Mutating an antibody against a DUF3597 protein

A tryptophan stood out on one helix of our target, a DUF3597 domain-containing protein from Pseudomonadota. Two tyrosines of the starting antibody Fv leaned against it.

The target: MGILSSIFQKIFPPSHPAVTQSAASGSTSGSSAAPAQPSSAGGSTIAPDAPAASQAIQEVDVENVLDAMPSAQQLNWRTSIVDLMKLLGLDSSLQSRTSLAHELNYSGDTSDSAAMNIWLHRQVMNKVAQNGGKVPADLKD

The starting antibody: VH: EVQLVESGGGLVQPGGSLRLSCAASGFTLSYYVIHWVRQAPGKGLEWVASIFIYNGKTYYADSVKGRFTISADTSKNTAYLQMNSLRAEDTAVYYCARFGDYSYLTLAYWGQGTLVTVSS VL: DIQMTQSPSSLSASVGDRVTITCRASQSISNSLAWYQQKPGKAPKLLIYSASTLQSGVPSRFSGSRSGTDFTLTISSLQPEDFATYYCQQNYRYPLTFGQGTKVEIK

The predicted pose of the binder on its target:
């Protein structure tokens, strides 16, 4: 289980394809996309944040999710990978960020942590957007 | 030490063009974001453009969209601002800037600025 | 676009005074606010980022705070080198926007 999948588990509901596909499939190579868990109950009266079985996938409003977290007023998750990881309750150390950089195939110098951190933040936002997260246009490519 | 040095400013007629350079030293440009910020004489600061150098993603102020182009050449460790269709209101000192260790949209390192004067 | 309204536009103060400058965002910008100091003929200098975090090398007499969309820069005891113009800047959304500045002058 990689650091990106841990990020997805914190942002997306447990039944969301971004979480379930990542947790269920070891065959996903490179940057991970979370696989679907057994689908959310189709025909349920529950108002899902995750896609209903066999039907349209509902986007997760990532900005609302992150802004609703307890430390969001103290942490600048929009421009800092360190603060994003802290907000999510993940290890934000240089070692963990370097591991995330390798997971995402960063080609830059990991000893230049300022450059690495900016790239990491952008790639995490890109991956979230690619996997059903509604991310502000300014935070993704 | 991190340094940014702007060059290429000067006097130009309305409708003219000018290319500004931002030479970076003390760091490798490839994975940074470079910003251009301008300041008209006696006036406040105005953000102009930004570039994520690793993939070329750019952002522009509405006042310059379609006229200005931000770019970079990593082999020369230099960013550029191509300014076309210049107007009198583009008269300003132009700074390039880089973020610090924390946030890529806050401007921790600044060059000395280069003056652009657009006048008949 | 997010407008940043800074007040006052200028103020006069003496060395040792407590100085407060405010900046109001036209919408919520979370903590995405920076403060800059600029002296005549020089480039701006970053003082505070993320509303309240001091940039490395900035004296502890500078502090930043937030209440909703209102942001405050405070200089607890004004020093001779603090006479300058101060700008806030939001970095929540493009276009990035600055306040119009507050000139702090010697009384």
């Amino acid at each position: 289980m990689g650091i990106l999948s841990s990020i997805f588990q914190k942002i997306f509901p447990p039944s969301h394809p971004a979480v379930t596909q990542s947790a269920a499939s070891g065959s996903t190579s490179g940057s991970s996309a979370a696989p679907a868990q057994p689908s959310s109950a189709g025909g349920s009266t529950i108002a899902p944040d995750a896609p209903a079985a066999s039907q349209a996938i509902q986007e997760v409003d990532v900005e609302n999710v992150l802004d609703a977290m307890p430390s969001a007023q103290q942490l600048n998750w929009r421009t800092s990978i360190v603060d994003l990881m802290k907000l999510l309750g993940l290890d934000s150390s240089l070692q963990s960020r370097t591991s995330l950089a390798h997971e995402l195939n960063y080609s830059g110098d990991t000893s230049d942590s300022a450059a690495m951190n900016i790239w990491l933040h952008r790639q995490v936002m890109n991956k979230v957007a690619q996997n059903g997260g509604k991310v502000p246009a300014d935070l993704k490519d | 030490e991190v340094q940014l040095v702007e060059s290429g400013g000067g006097l130009v007629q309305p409708g003219g063009s000018l290319r500004l350079s931002c030479a970076a030293s003390g760091f490798t440009l490839s994975y940074y974001v470079i910003h251009w910020v301008r300041q008209a004489p006696g006036k406040g600061l105005e953000w102009v453009a930004s570039i994520f150098i690793y993939n070329g993603k750019t952002y522009y102020a509405d006042s310059v969209k379609g006229r200005f182009t931000i770019s970079a050449d990593t082999s020369k460790n230099t960013a550029y601002l191509q300014m076309n269709s210049l107007r009198a209101e583009d008269t300003a000192v132009y700074y390039c800037a880089r973020f610090g260790d924390y946030s890529y949209l806050t401007l921790a390192y600044w060059g000395q600025g280069t003056l652009v004067t657009v006048s008949s | 676009d997010i407008q940043m309204t800074q007040s006052p536009s200028s103020l006069s103060a003496s060395v040792g005074d407590r100085v407060t400058i405010t900046c109001r965002a036209s919408q919520s910008i979370s903590n995405s606010l920076a403060w800059y100091q600029q002296k005549p003929g020089k480039a701006p200098k970053l003082l505070i980022y993320s509303a309240s975090t001091l940039q490395s090398g900035v004296p502890s007499r500078f502090s930043g705070s937030r209440s909703g969309t209102d942001f405050t820069l405070t200089i607890s005891s004004l020093q001779p080198e603090d006479f300058a113009t101060y700008y806030c800047q939001q970095n929540y959304r493009y276009p990035l926007t600055f306040g119009q500045g507050t000139k702090v002058e010697i009384k």

Every structure and binding verdict here was a computed prediction, not a measurement. I'll label antibody residues heavy or light, numbered sequentially along each chain; unlabelled residues are the target's. Each variant was built on the best design so far, the template.

1. Heavy Tyr32→Ser with heavy Lys57→Asp was expected to weaken the complex greatly. Heavy Tyr32 had hydrogen-bonded to Asp112 and rested against Ala114 and Ala115, while heavy Lys57 only grazed Arg122 and Asp141. The variant could not be placed reliably, perhaps because it lost a ring and brought an acid near Asp141.

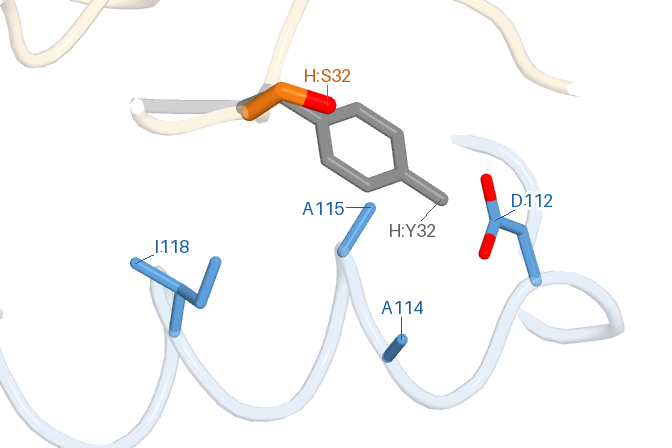
Heavy Tyr32→Ser beside Asp112, Ala114 and Ala115, with the old side chain gray, the new one orange and target residues blue. In every panel, a dashed line is a polar contact in that particular model; some don't hold up in repeat predictions, and the text doesn't count them.

2. With heavy Phe52→Tyr, Lys57→Trp and Tyr104→Glu, predicted affinity trailed the template's by far. Heavy Phe52 had lain against Arg122, and heavy Tyr104 against Thr79, Ile118 and His121. A charge probably suited that partly nonpolar patch poorly, but no dependable structure emerged to apportion blame.

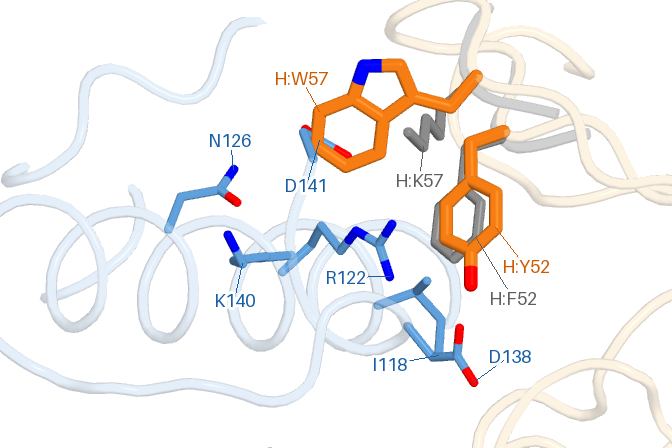
Heavy Lys57→Trp and Phe52→Tyr, overlaid on the template's pose near Arg122 and Asp141.

3. If I had to sum up the prediction for heavy Leu105→Tyr, it'd be much worse. The leucine had touched Thr79, and without it the binding geometry became uncertain. I suspect the longer, rigid ring did not fit against that loop.

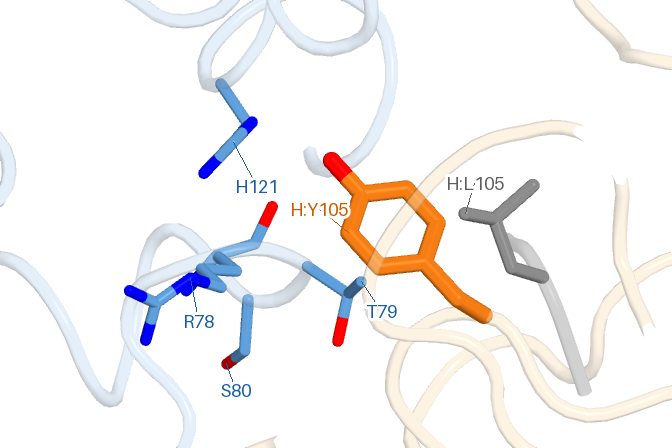
Heavy Leu105→Tyr, overlaid on the template's pose near Thr79.

4. Heavy Thr106→Gln with light Asn91→Tyr left predicted binding about flat, so the template stayed. Heavy position 106 made no lasting contact either way, while the new light-chain ring settled onto Thr79, which the asparagine had only brushed. Hydrogen bonds appeared elsewhere and heavy Phe99 left Ala114, with no evident net benefit.

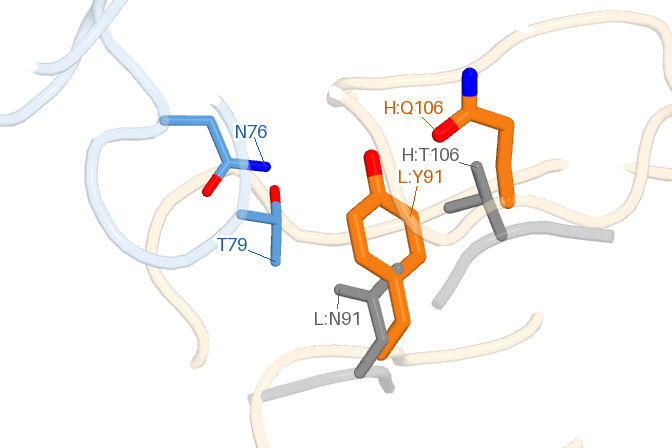
Light Asn91→Tyr and heavy Thr106→Gln, shown with Asn76 and Thr79.

5. The heavy Tyr31→Phe, Tyr54→Gly and Ser103→Asn variant was predicted to bind far less strongly. Both tyrosines had touched Trp119, heavy Tyr54 had also hydrogen-bonded to Gln123 and Asp141, and heavy Ser103 to Thr79. Stripping a ring from Trp119 was a plausible cost, though the model offered no trustworthy arrangement to inspect.

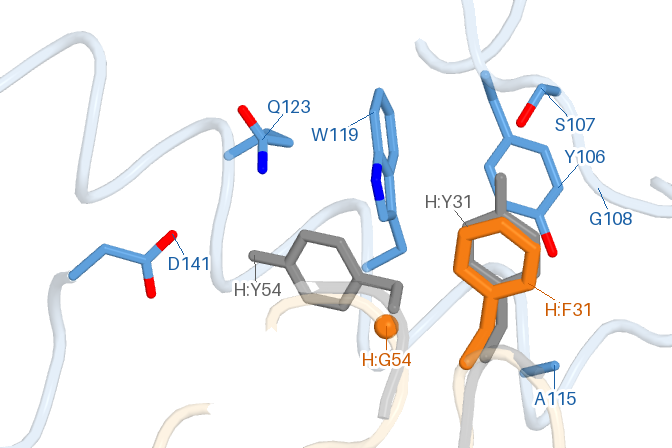
Heavy Tyr31→Phe and Tyr54→Gly near Trp119, Gln123 and Asp141.

6. After heavy Tyr31→Phe, light Asn31→Thr and light Tyr92→Ile, the modelled interface was far less stable, with no convincing placement. Light Asn31 had hydrogen-bonded to the Gln73 backbone, and light Tyr92 to Glu63 and Arg78. Isoleucine offered neither a hydroxyl nor a flat face for the arginine, which may have mattered.

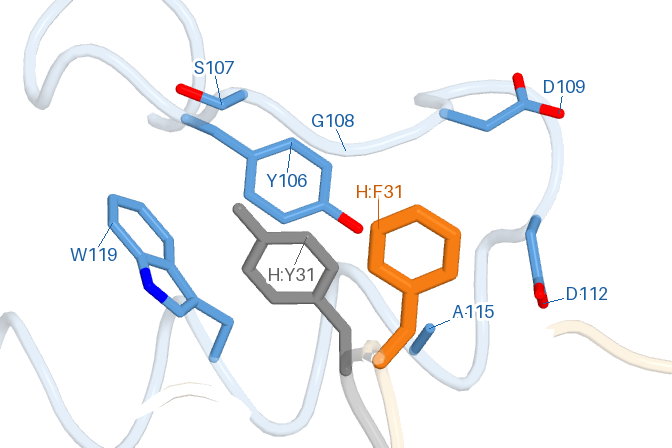
Heavy Tyr31→Phe, overlaid on the template's pose near Tyr106 and Trp119.

7. Heavy Asp101→Glu was expected to strengthen the complex. The aspartate had scarcely reached Ala114 and Asn117, whereas glutamate hydrogen-bonded to Ser113 and lay against Ala114. With the charge unchanged, the extra methylene's reach was the likely reason. This variant became the template.

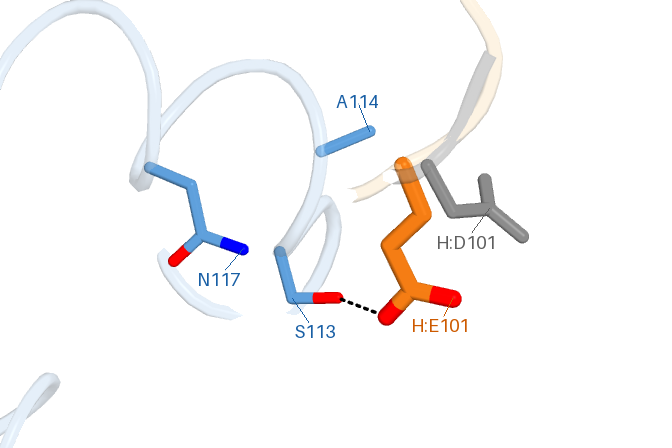
Heavy Asp101→Glu beside Ser113, Ala114 and Asn117.

8. The computed affinity with heavy Glu101→Thr and Tyr104→Trp fell far short of the template's. The shorter threonine lost the Ser113 bond. Tryptophan still touched Thr79 and Ile118 and reached Leu139, but gave up hydrogen bonds to His121 and the Thr79 backbone. Either mutation could have been responsible.

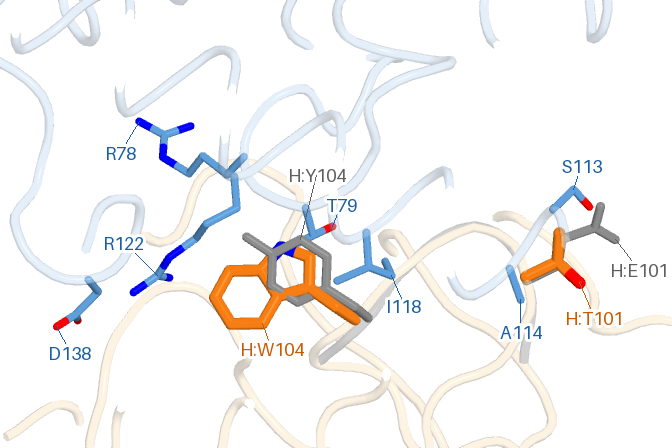
Heavy Tyr104→Trp and Glu101→Thr near Thr79, Ser113 and Ile118.

9. My word for the prediction on heavy Tyr31→Phe, Asn55→Gly and Ser103→Tyr would be better. Heavy Phe31 kept the packing around Trp119 without a hydroxyl. Heavy Tyr103 traded serine's Thr79 bond for one to Asp83, and spread across Asn76, Ser80 and Asp83. Heavy Gly55 lost the asparagine's Asp141 bond, and heavy Tyr54 and Tyr104 also shed hydrogen bonds, but heavy Lys57 now reached the backbone of Ala137 and Lys140. The new ring or a more flexible loop may have helped; all three mutations entered the template together.

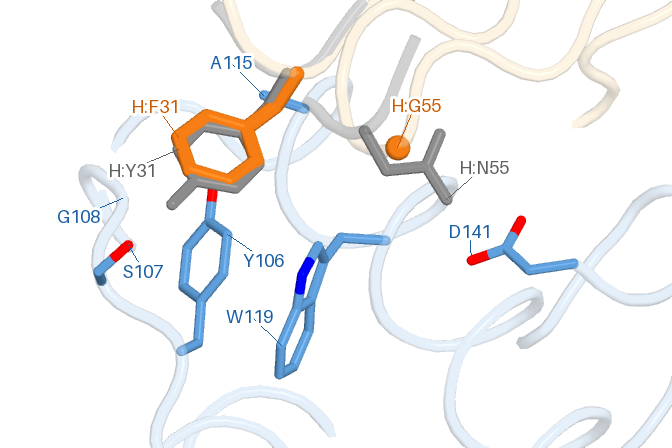
Heavy Tyr31→Phe and Asn55→Gly near Tyr106, Trp119 and Asp141.

10. Heavy Phe99→Arg with light Tyr94→Phe sent predicted binding sharply down and left the complex's geometry unresolved. Heavy Phe99 had covered Ala114 and Ile118, and light Tyr94 had rested on Asp138. Pushing a charge against those two nonpolar residues seemed the likelier problem.

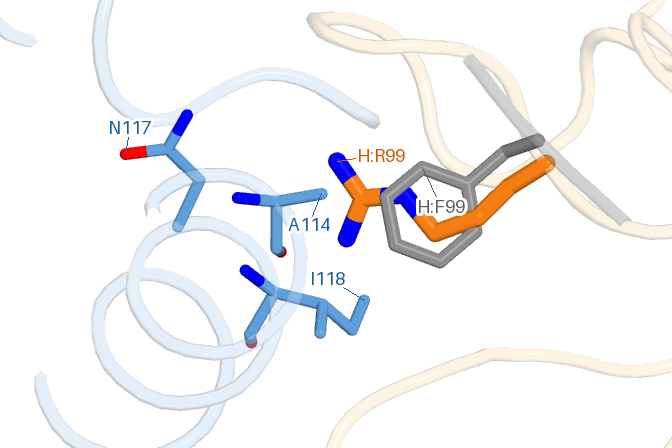
Heavy Phe99→Arg, overlaid on the template's pose near Ala114 and Ile118.

11. The heavy Phe99→Leu and light Ser30→Asn variant was predicted to bind more strongly, and became the template. Leucine released Ala114 but stayed on Ile118, which heavy Tyr32 joined and heavy Tyr104 left. Light Asn30 kept the Ala72 backbone bond and the packing against Gln73, but lost the Gln73 backbone bond. These contacts did not clearly explain the gain.

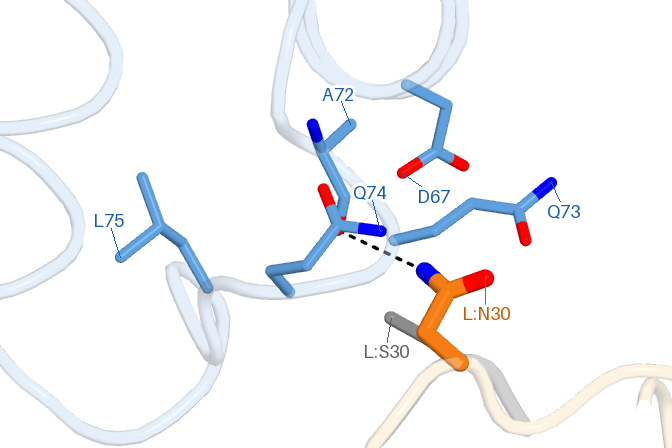
Light Ser30→Asn beside Ala72 and Gln73.

12. After heavy Lys57→Arg, the modelled interface was about as stable as before, and the template kept its lysine. Arginine likewise bonded to the backbone of Ala137 and Lys140. Its charge sat close to Arg122, perhaps offsetting heavy Glu101's renewed contact with Ala114.

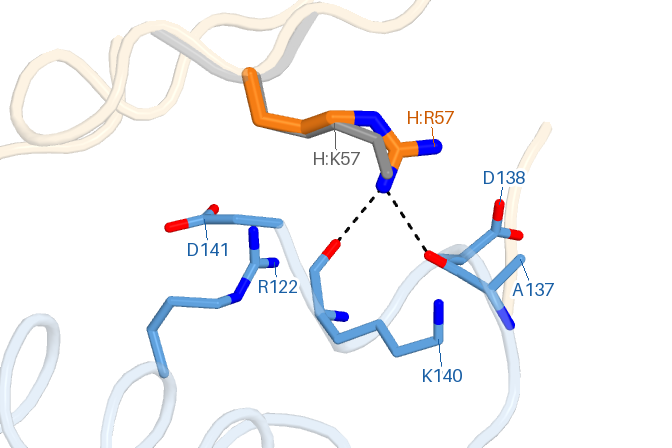
Heavy Lys57→Arg near Arg122, Ala137 and Lys140.

13. Heavy Arg98→Asn, Tyr103→Asp and Tyr104→Val were expected to weaken the complex. Heavy Arg98 had hardly met the target. Heavy Asp103 lost the ring's hold on Asn76, Ser80 and Asp83, and Asp83 may have repelled it. Heavy Val104 kept the backbone bond to Thr79 and touched Ile118, but let go of Arg78 and His121.

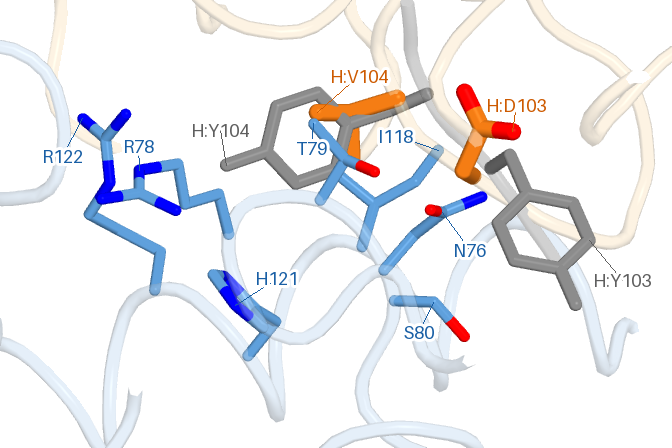
Heavy Tyr104→Val and Tyr103→Asp near Asn76, Thr79 and His121.

14. With heavy Leu99→Phe, light Asn91→Ser and light Tyr94→Lys, predicted affinity lagged far behind the template's. Phenylalanine regained Ala114, and light position 91 stayed marginal. Light Lys94 lost the ring's packing against Asp138 and formed no salt bridge in return. Since earlier templates had tolerated heavy Phe99, I suspect that lost ring contributed.

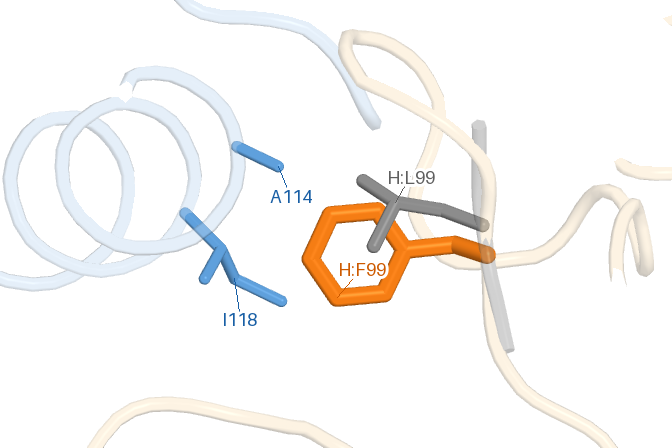
Heavy Leu99→Phe beside Ala114 and Ile118.

15. After heavy Gly55→Asp, Lys57→Trp and Glu101→Tyr, the interface was predicted to be far less stable, and no reliable structure emerged. The lysine had bonded to Ala137 and Lys140, and the glutamate to Ser113 and Asn117. Bulky rings may have disrupted those bonds, and heavy Asp55 risked repelling Asp141.

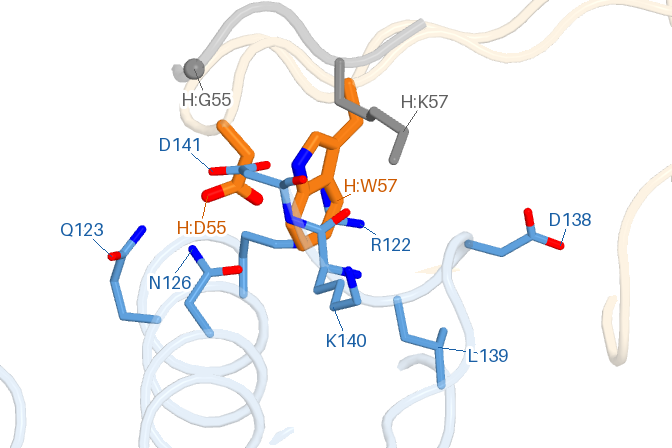
Heavy Lys57→Trp and Gly55→Asp, overlaid on the template's pose near Lys140 and Asp141.

The best design was variant 11, predicted to bind far better than the start. It carried heavy Tyr31→Phe, Asn55→Gly, Phe99→Leu, Asp101→Glu and Ser103→Tyr, plus light Ser30→Asn.

Its sequence: VH: EVQLVESGGGLVQPGGSLRLSCAASGFTLSFYVIHWVRQAPGKGLEWVASIFIYGGKTYYADSVKGRFTISADTSKNTAYLQMNSLRAEDTAVYYCARLGEYYYLTLAYWGQGTLVTVSS VL: DIQMTQSPSSLSASVGDRVTITCRASQSINNSLAWYQQKPGKAPKLLIYSASTLQSGVPSRFSGSRSGTDFTLTISSLQPEDFATYYCQQNYRYPLTFGQGTKVEIK

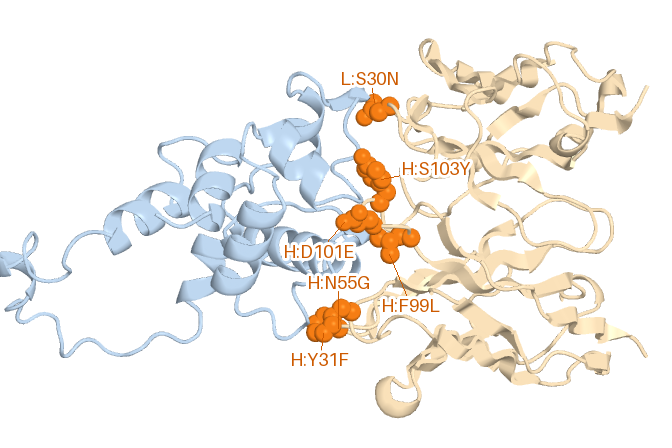
The final complex, with the target pale blue, the antibody pale orange and the mutated side chains as orange spheres.

So what did this target want? Along the helix bearing Ile118 and Trp119, the predictions favored aromatics at heavy 31, 32, 52 and 54, a nonpolar side chain at heavy 99, and a glutamate reaching Ser113 from heavy 101. Around Thr79 and Asp83, they favored tyrosines at heavy 103 and 104 and leucine at heavy 105. At the edges, they favored lysine or arginine at heavy 57 for backbone hydrogen bonds, and tyrosines at light 92 and 94 against Arg78 and Asp138.

They argued against removing those rings, putting charges beside Ile118 or acids beside the target's aspartates, and adding bulky rings at heavy 57 or 105. Only the comparisons of glutamate with aspartate at heavy 101, leucine with tyrosine at heavy 105, and lysine with arginine at heavy 57 were isolated; the other preferences were inferred from mutations made together.